Designing a minibinder against a viral endonuclease

Target, a viral endonuclease (possibly a single domain of it): MAKTAEKNLWNSMRTALKVFGADLHYTRIENSVSDGFPDVETSLLLSGVNYGATFELKTAGRPVHFETPVAVKIRPGQIRWLGKRWKVRGSAWILLQVGSGHDLARFLIPGYLAAEVSEGRTEKWLEDHSVCKPKDPLDRIVNIGSTWRWHED

Starting minibinder, 92 residues: EKEVDLDFYRDKEDEDTYVINYNKDEAFLNYDEDKEIFKIFAPEEFFSKDNTEINKKLLKAIFKALEKKEGIEIEKIIIVIGDLEIEAEKIN

Predicted starting complex, target first:
């Protein structure tokens, strides 16, 4: 069951995605039959090219001390799904929001790092492995997540 | 007397969320259990930047609809636009 913070993140995401208009089609998946299927699946048209992505939405409180790991729970089924999708070059992401209000930060973490995130990692580790900036708006995060792997070296 | 015309109904896919439609814009409202307050998640254009009077009328309509659905009086809510959170109190 989604926590209130995750619901709030989803609602913020929905409002931000309006900027794409008809070029974006997305689905929120609440209770998938498959254990581990991500929360949001997107299909984004950019310059005539369709980009698919998935986003697992997670939220966490910000630790008082910077060296304290951020507590995030990612289920084993989700970890497996994300890893398998990543191995076939799928754009499968963890979208993690740490904190709330003015000081919130968002991290877009490659799905193959889900086990590491679930074990607990510092905010610095999250920032170092995020492909977006902590204050990027959600529509930019979705754009980045949709196109990042197409530009991998 | 005259009220802002809006649609206010439960989200089909999330019974804990209300959908608010106003002037082709869509906002979402849910209860934040941790802060014990309702939050409206809205795009930037949902509220006018220049017309405070229309915003007051819109908020009055939202409070009225929410109170009708919940069956309780709601004294304040939080408006979320992007990263900005603004507290709004009911105005009679």
């Amino acid at each position: 069951m989604a926590k209130t913070a995750e619901k709030n993140l989803w609602n913020s995401m929905r409002t931000a995605l309006k900027v794409f208009g008809a070029d974006l089609h997305y689905t929120r998946i609440e209770n998938s039959v498959s254990d581990g299927f991500p929360d949001v699946e997107t299909s984004l048209l950019l310059s005539g090219v369709n980009y698919g992505a998935t986003f697992e939405l997670k939220t966490a409180g910000r630790p008082v001390h910077f060296e304290t790991p951020v507590a995030v729970k990612i289920r084993p089924g989700q970890i497996r799904w994300l890893g398998k999708r990543w191995k076939v070059r799928g754009s499968a992401w963890i979208l993690l929001q740490v904190g709330s209000g003015h000081d919130l930060a968002r991290f877009l973490i490659p799905g193959y790092l889900a086990a590491e995130v679930s074990e607990g990692r510092t905010e610095k580790w999250l920032e170092d492995h995020s492909v977006c900036k902590p204050k990027d708006p959600l529509d930019r995060i979705v754009n980045i997540g949709s196109t990042w792997r197409w530009h991998e070296d | 007397e005259k009220e802002v015309d809006l649609d206010f109904y439960r989200d089909k896919e999330d019974e804990d969320t209300y959908v608010i439609n106003y002037n082709k814009d869509e906002a979402f409202l849910n209860y934040d259990e941790d802060k014990e307050i309702f939050k409206i998640f809205a795009p930037e254009e949902f509220f006018s930047k220049d017309n405070t009077e229309i915003n007051k009328k819109l908020l009055k309509a939202i409070f009225k609809a929410l109170e009708k659905k919940e069956g309780i009086e709601i004294e304040k809510i939080i408006i979320v636009i992007g990263d900005l959170e603004i507290e709004a109190e009911k105005i009679n």

All structures and binding outcomes described here come from computation, and none has been measured.

1. The binder changes K2Y, K39M and I79V together are predicted to stabilize the complex relative to the starting design. Strand residue 39 only grazes target N8, as lysine or methionine, and positions 2 and 79 make no lasting contact. Elsewhere, binder E85 now lies against target G101 and hydrogen bonds to its backbone. This may help, but no single change can be credited. The mutant becomes the baseline.

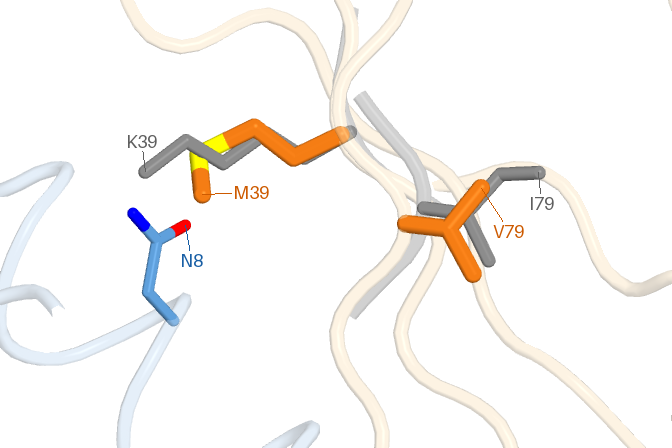
K39M and I79V with target N8, showing old side chains in gray, new ones in orange and target residues in blue. In every panel, a dashed line is a polar contact in that particular model; the text goes by what most predictions agree on, which may be fewer bonds.

2. With D11E, predicted affinity is much higher. This binder loop residue forms a salt bridge with target R14 both before and after. Glutamate is one methylene longer, which probably lets its carboxylate meet the arginine with less strain. The gain comes even though binder E85 loses its contacts with target G101. E11 is carried forward.

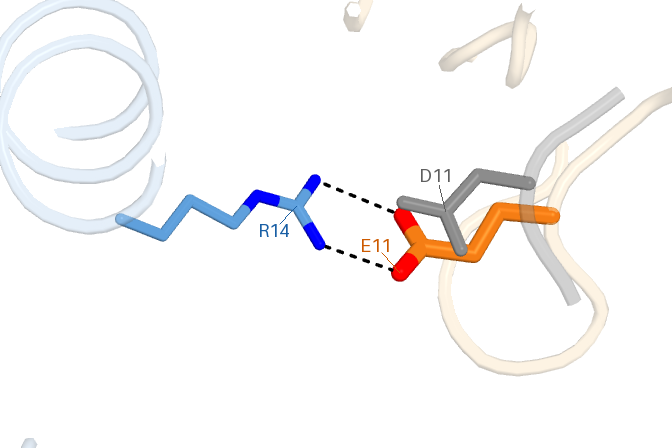
D11E with target R14.

3. N30Q is predicted to destabilize the complex greatly. From the binder's third strand, either amide rests against target K7 and hydrogen bonds to target N8 and N11, so the contacts do not explain the loss. Perhaps asparagine already spans the gap to the target helix, leaving little room for a longer, more flexible side chain. The baseline keeps N30.

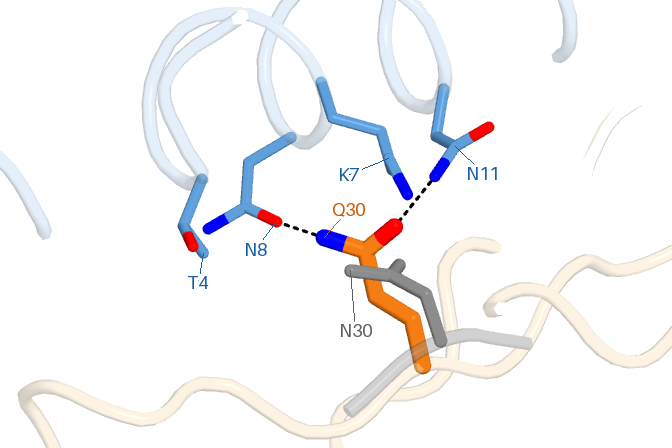
N30Q with target T4, K7, N8 and N11.

4. Combining T17I, K24G and E44P lowers predicted affinity. Binder T17 brushes target K7 and R14, whereas isoleucine settles against K7, and the salt bridge from binder D14 to that lysine disappears. The other two loop positions have no stable contact before or after. Trading a charge pair for a nonpolar contact may be the cost, and the changes are dropped.

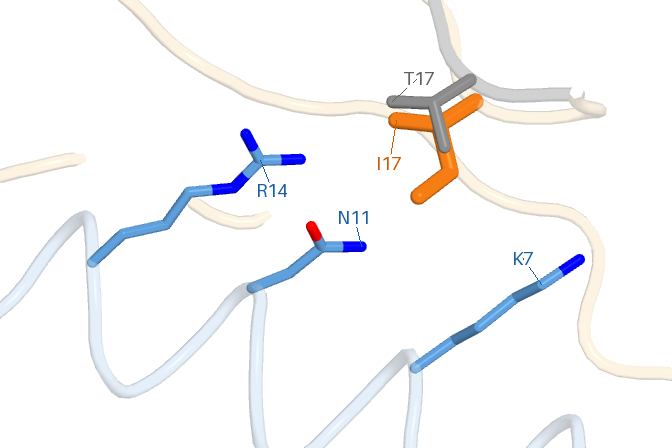
T17I with target K7, N11 and R14.

5. The mutant carrying E11D, E26D and F41M is predicted to be a much weaker binder, and it cannot be placed reliably on the target. In the baseline, binder E11 and E26 pair with target R14 and K18, while F41, on the fourth strand, covers target N8, N11 and S12. Shortening both acids and swapping a flat ring for a flexible chain could weaken all these sites. The baseline stands.

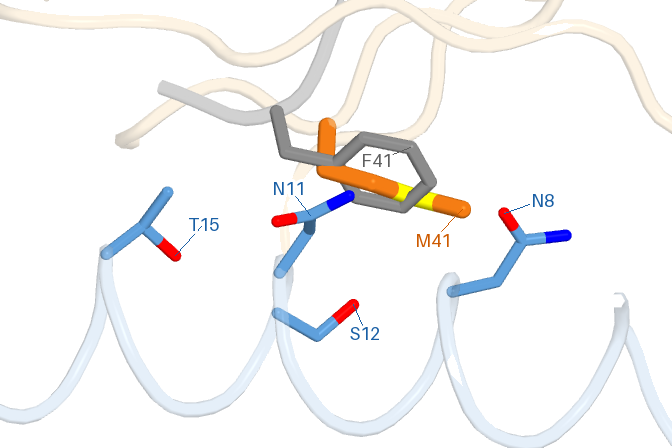
F41M with target N8, N11, S12 and T15.

6. E13D, F28K and F41R sharply lower predicted affinity and leave the binding mode uncertain. Binder E13 only skims target E30, but F28 lies across target N11, R14 and T15, and F41 covers the adjoining patch. Replacing both rings with positive side chains probably removes close packing and invites repulsion from a helix bearing K7, R14 and K18. None of the changes is kept.

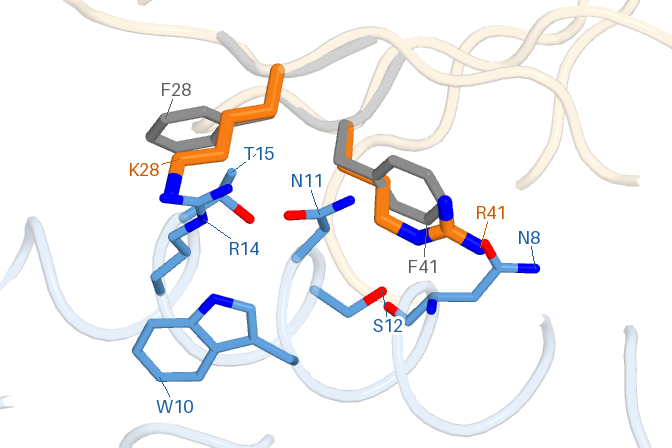
F41R and F28K with target N8, W10, N11, S12, R14 and T15, the mutant laid onto the baseline's pose.

7. Predicted affinity is far lower with Y2K, E11N and L84I. Binder positions 2 and 84 have no persistent contact in either form. At position 11, the salt bridge with target R14 gives way to a glancing touch. Asparagine lacks both the charge and the reach of glutamate, making it the likeliest cause. The baseline is retained.

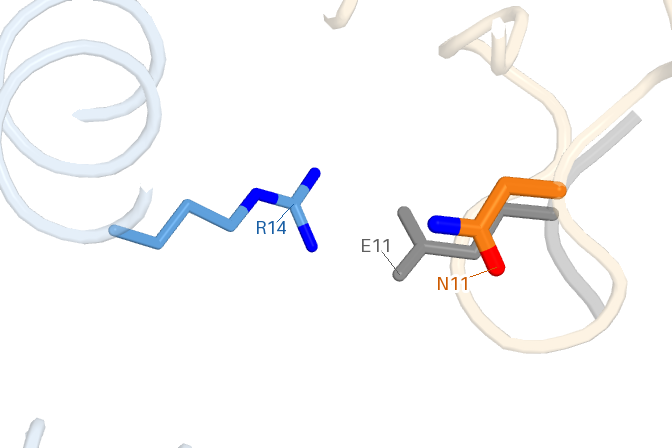
E11N with target R14.

8. Together, E13P, F28A and E33S are predicted to destabilize the complex severely, and no dependable bound arrangement emerges. In the baseline, binder loop residues E13 and E33 only graze target E30 and T4, respectively. Alanine at 28 removes the ring that covers target N11, R14 and T15, plausibly the main loss, although proline could also distort the loop. The mutant is discarded.

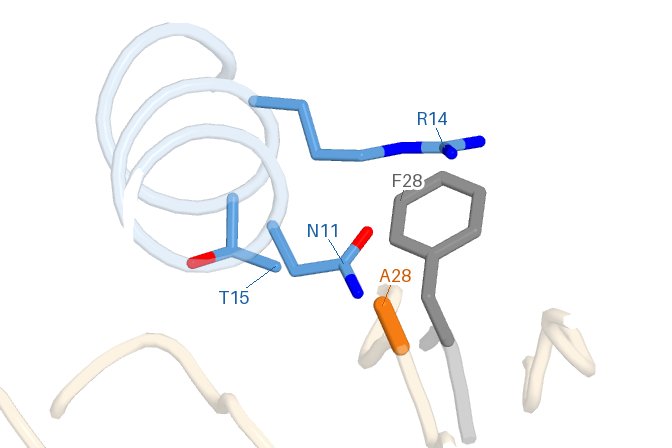
F28A with target N11, R14 and T15.

9. E13Q, E26R and P43K give a much lower predicted affinity. The binder adopts a different pose, in which Q13 and R26 have no regular partner. The salt bridge from position 26 to target K18 is gone, and where P43 lay against target T15 and K18, lysine merely brushes target V19. Positive charges introduced near K18 may drive the shift. The baseline is unchanged.

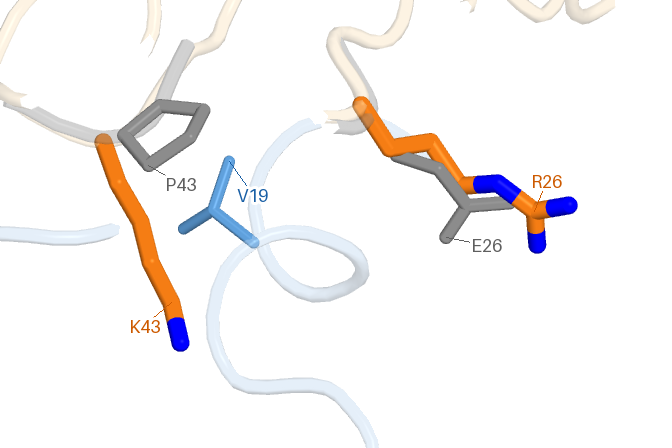
P43K and E26R with target V19, the baseline binder laid onto the mutant's pose.

10. The changes D14L, E26Q and E45I are predicted to destabilize the complex. Binder residue 14 gives up its salt bridge with target K7 for faint contacts with target W10, R14 and E30. Q26 reaches target K18 through a hydrogen bond in place of a salt bridge, while I45 loses a light contact with that lysine and binder P43 no longer rests on it. Neutralizing acids that face lysines probably accounts for the decline, and the baseline keeps all three.

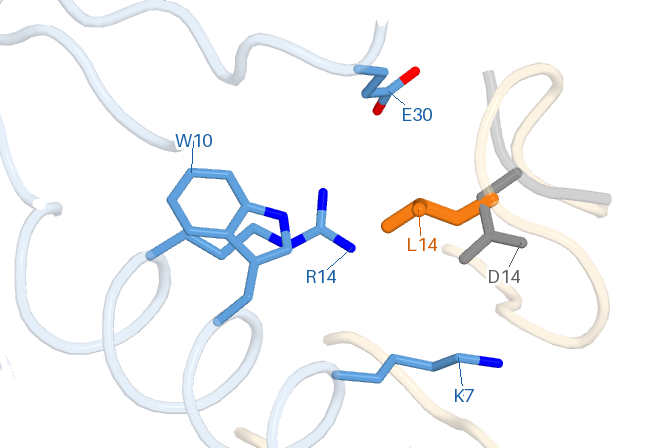
D14L with target K7, W10, R14 and E30.

11. Predicted affinity rises with E3N, L6I and G82E. All three sit in binder loops, and none holds a contact with the target before or after. The contacts offer no explanation, though an indirect effect on loop conformation is possible. This mutant becomes the baseline.

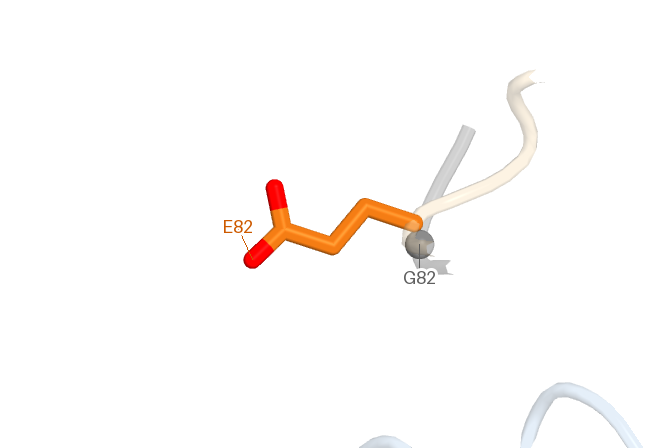
G82E, with no target residue close enough to be drawn.

12. E13D, T17I and E89P are predicted to destabilize the complex substantially. Binder residue 13 loses its faint contact with target E30, I17 skims target N11 and R14, and strand position 89 remains out of contact. Binder E15 takes over the salt bridge to target K7 from D14, and binder N30 loses its hydrogen bond to target N11. As in mutant 4, T17I accompanies loss of the D14 bridge, suggesting that it disturbs this loop, although proline in a strand may also do harm. The changes are dropped.

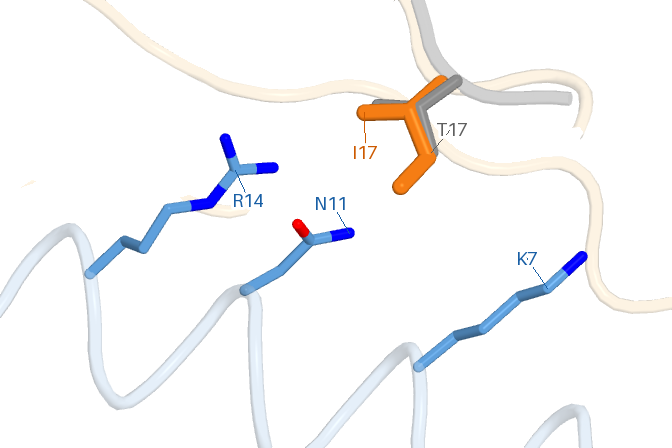
T17I with target K7, N11 and R14.

13. For E11D, T17S and E45S, predicted affinity falls steeply. Binder D11 still forms the salt bridge with target R14. Residue 17 exchanges light contacts with target K7 and R14 for one with target N11, and residue 45 no longer brushes target K18. Since E11D reverses the gain of mutant 2, the shorter acid probably explains much of the loss. The baseline stands.

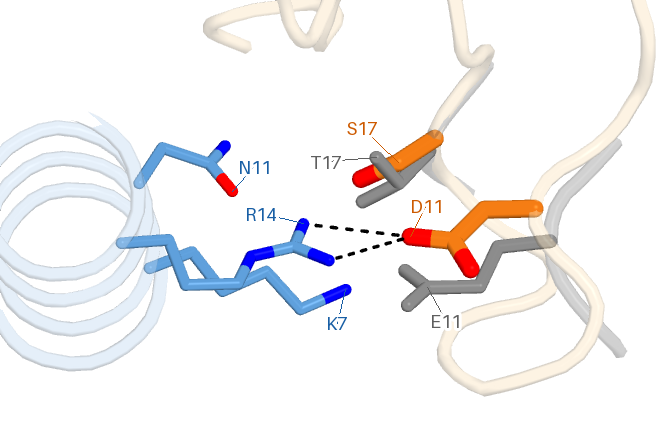
E11D and T17S with target K7, N11 and R14.

14. E15P, I40L and E44P are predicted to stabilize the complex. Binder positions 15 and 40 stay out of contact, P44 now grazes target T15, and binder D83 stops resting against target L104. These small shifts do not explain the gain. The prolines may stiffen their loops, but E44P also appears in the less favorable mutant 4, so its own effect is unresolved. All three changes enter the baseline.

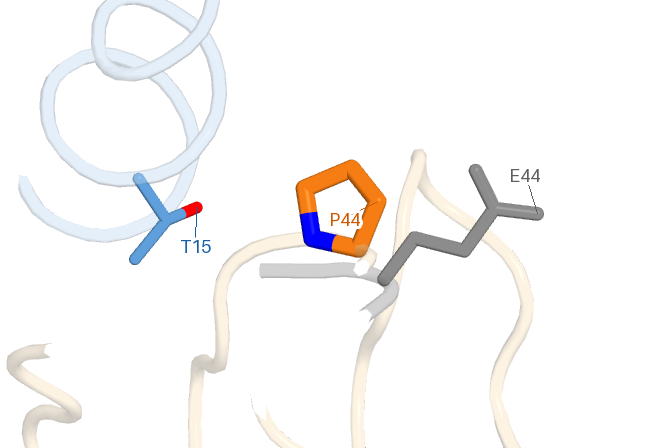
E44P with target T15.

15. D14K alone makes predicted affinity much lower. The binder's aspartate pairs with target K7, whereas the lysine forms a salt bridge with target E30. Evidently one charge pair does not substitute for another, perhaps because the lysine leaves K7 without this partner and adds positive charge to an already basic patch. D14 stays.

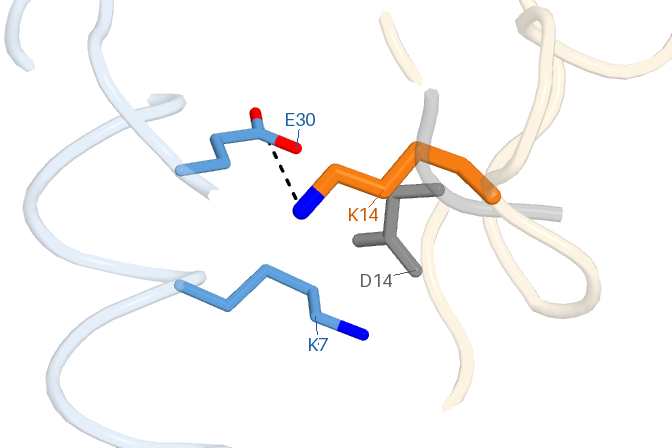
D14K with target K7 and E30.

16. A large destabilization of the complex is predicted for E11N, N30Y and I72K, with no trustworthy placement of the binder. E11N removes the charge that pairs with target R14, and tyrosine is probably too bulky for the site where binder N30 hydrogen bonds to target N8 and N11. Binder I72 has no lasting target contact in the baseline. The changes are not kept.

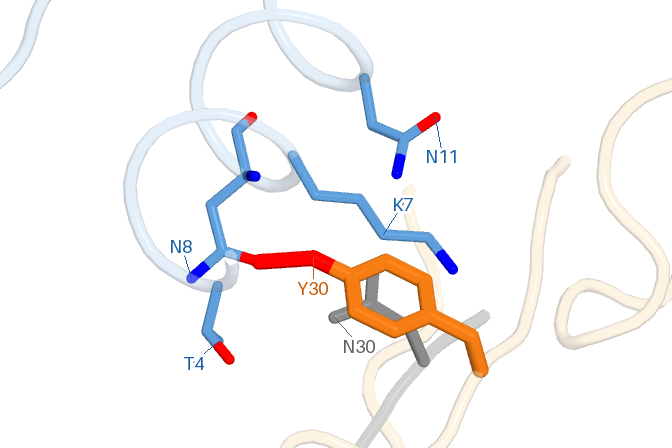
N30Y with target T4, K7, N8 and N11.

The best design overall is mutant 14, which carries K2Y, E3N, L6I, D11E, E15P, K39M, I40L, E44P, I79V and G82E. Its predicted affinity is much higher than that of the starting design, and its interface is modelled with confidence.

Final sequence: EYNVDIDFYREKEDPDTYVINYNKDEAFLNYDEDKEIFMLFAPPEFFSKDNTEINKKLLKAIFKALEKKEGIEIEKIIVVIEDLEIEAEKIN

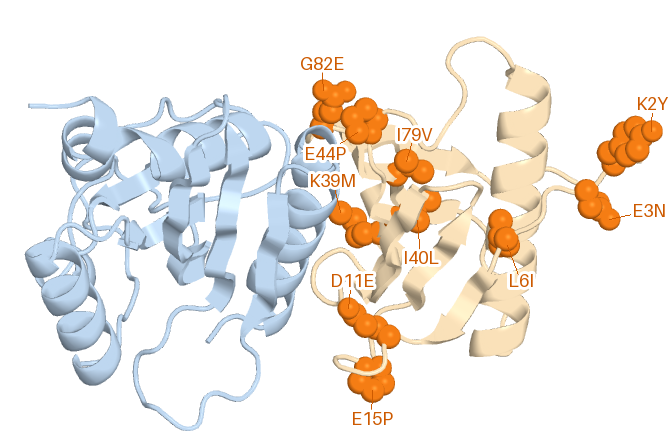
The whole final complex, with the target in pale blue, the binder in pale orange and side chains that differ from the start as orange spheres.

Against this target, the predictions favor a binder that lays strands along the helical face running from T4 to K18 and meets its basic residues with acidic loops. Single changes give the clearest preferences: glutamate over aspartate at binder position 11 for target R14, aspartate over lysine at 14 for target K7, and asparagine over glutamine at 30 for target N8 and N11. Grouped changes support aromatic rings at binder positions 28 and 41, covering target N8, N11, S12, R14 and T15, and proline at 43 against target T15 and K18. They also favor glutamate at 26, although its salt bridge to target K18 is not among the final design's main contacts. Binder D32, which lies against target T4 and hydrogen bonds to N8, and binder D83, which pairs with target R106, complete the interface but are never varied.

The predictions argue against placing positive charge opposite the target's basic helix, neutralizing the binder's acids there, removing either ring, enlarging residue 30 or putting isoleucine at 17. Side-chain length appears to matter alongside charge, since two residues can make the same contacts and still differ greatly in predicted affinity.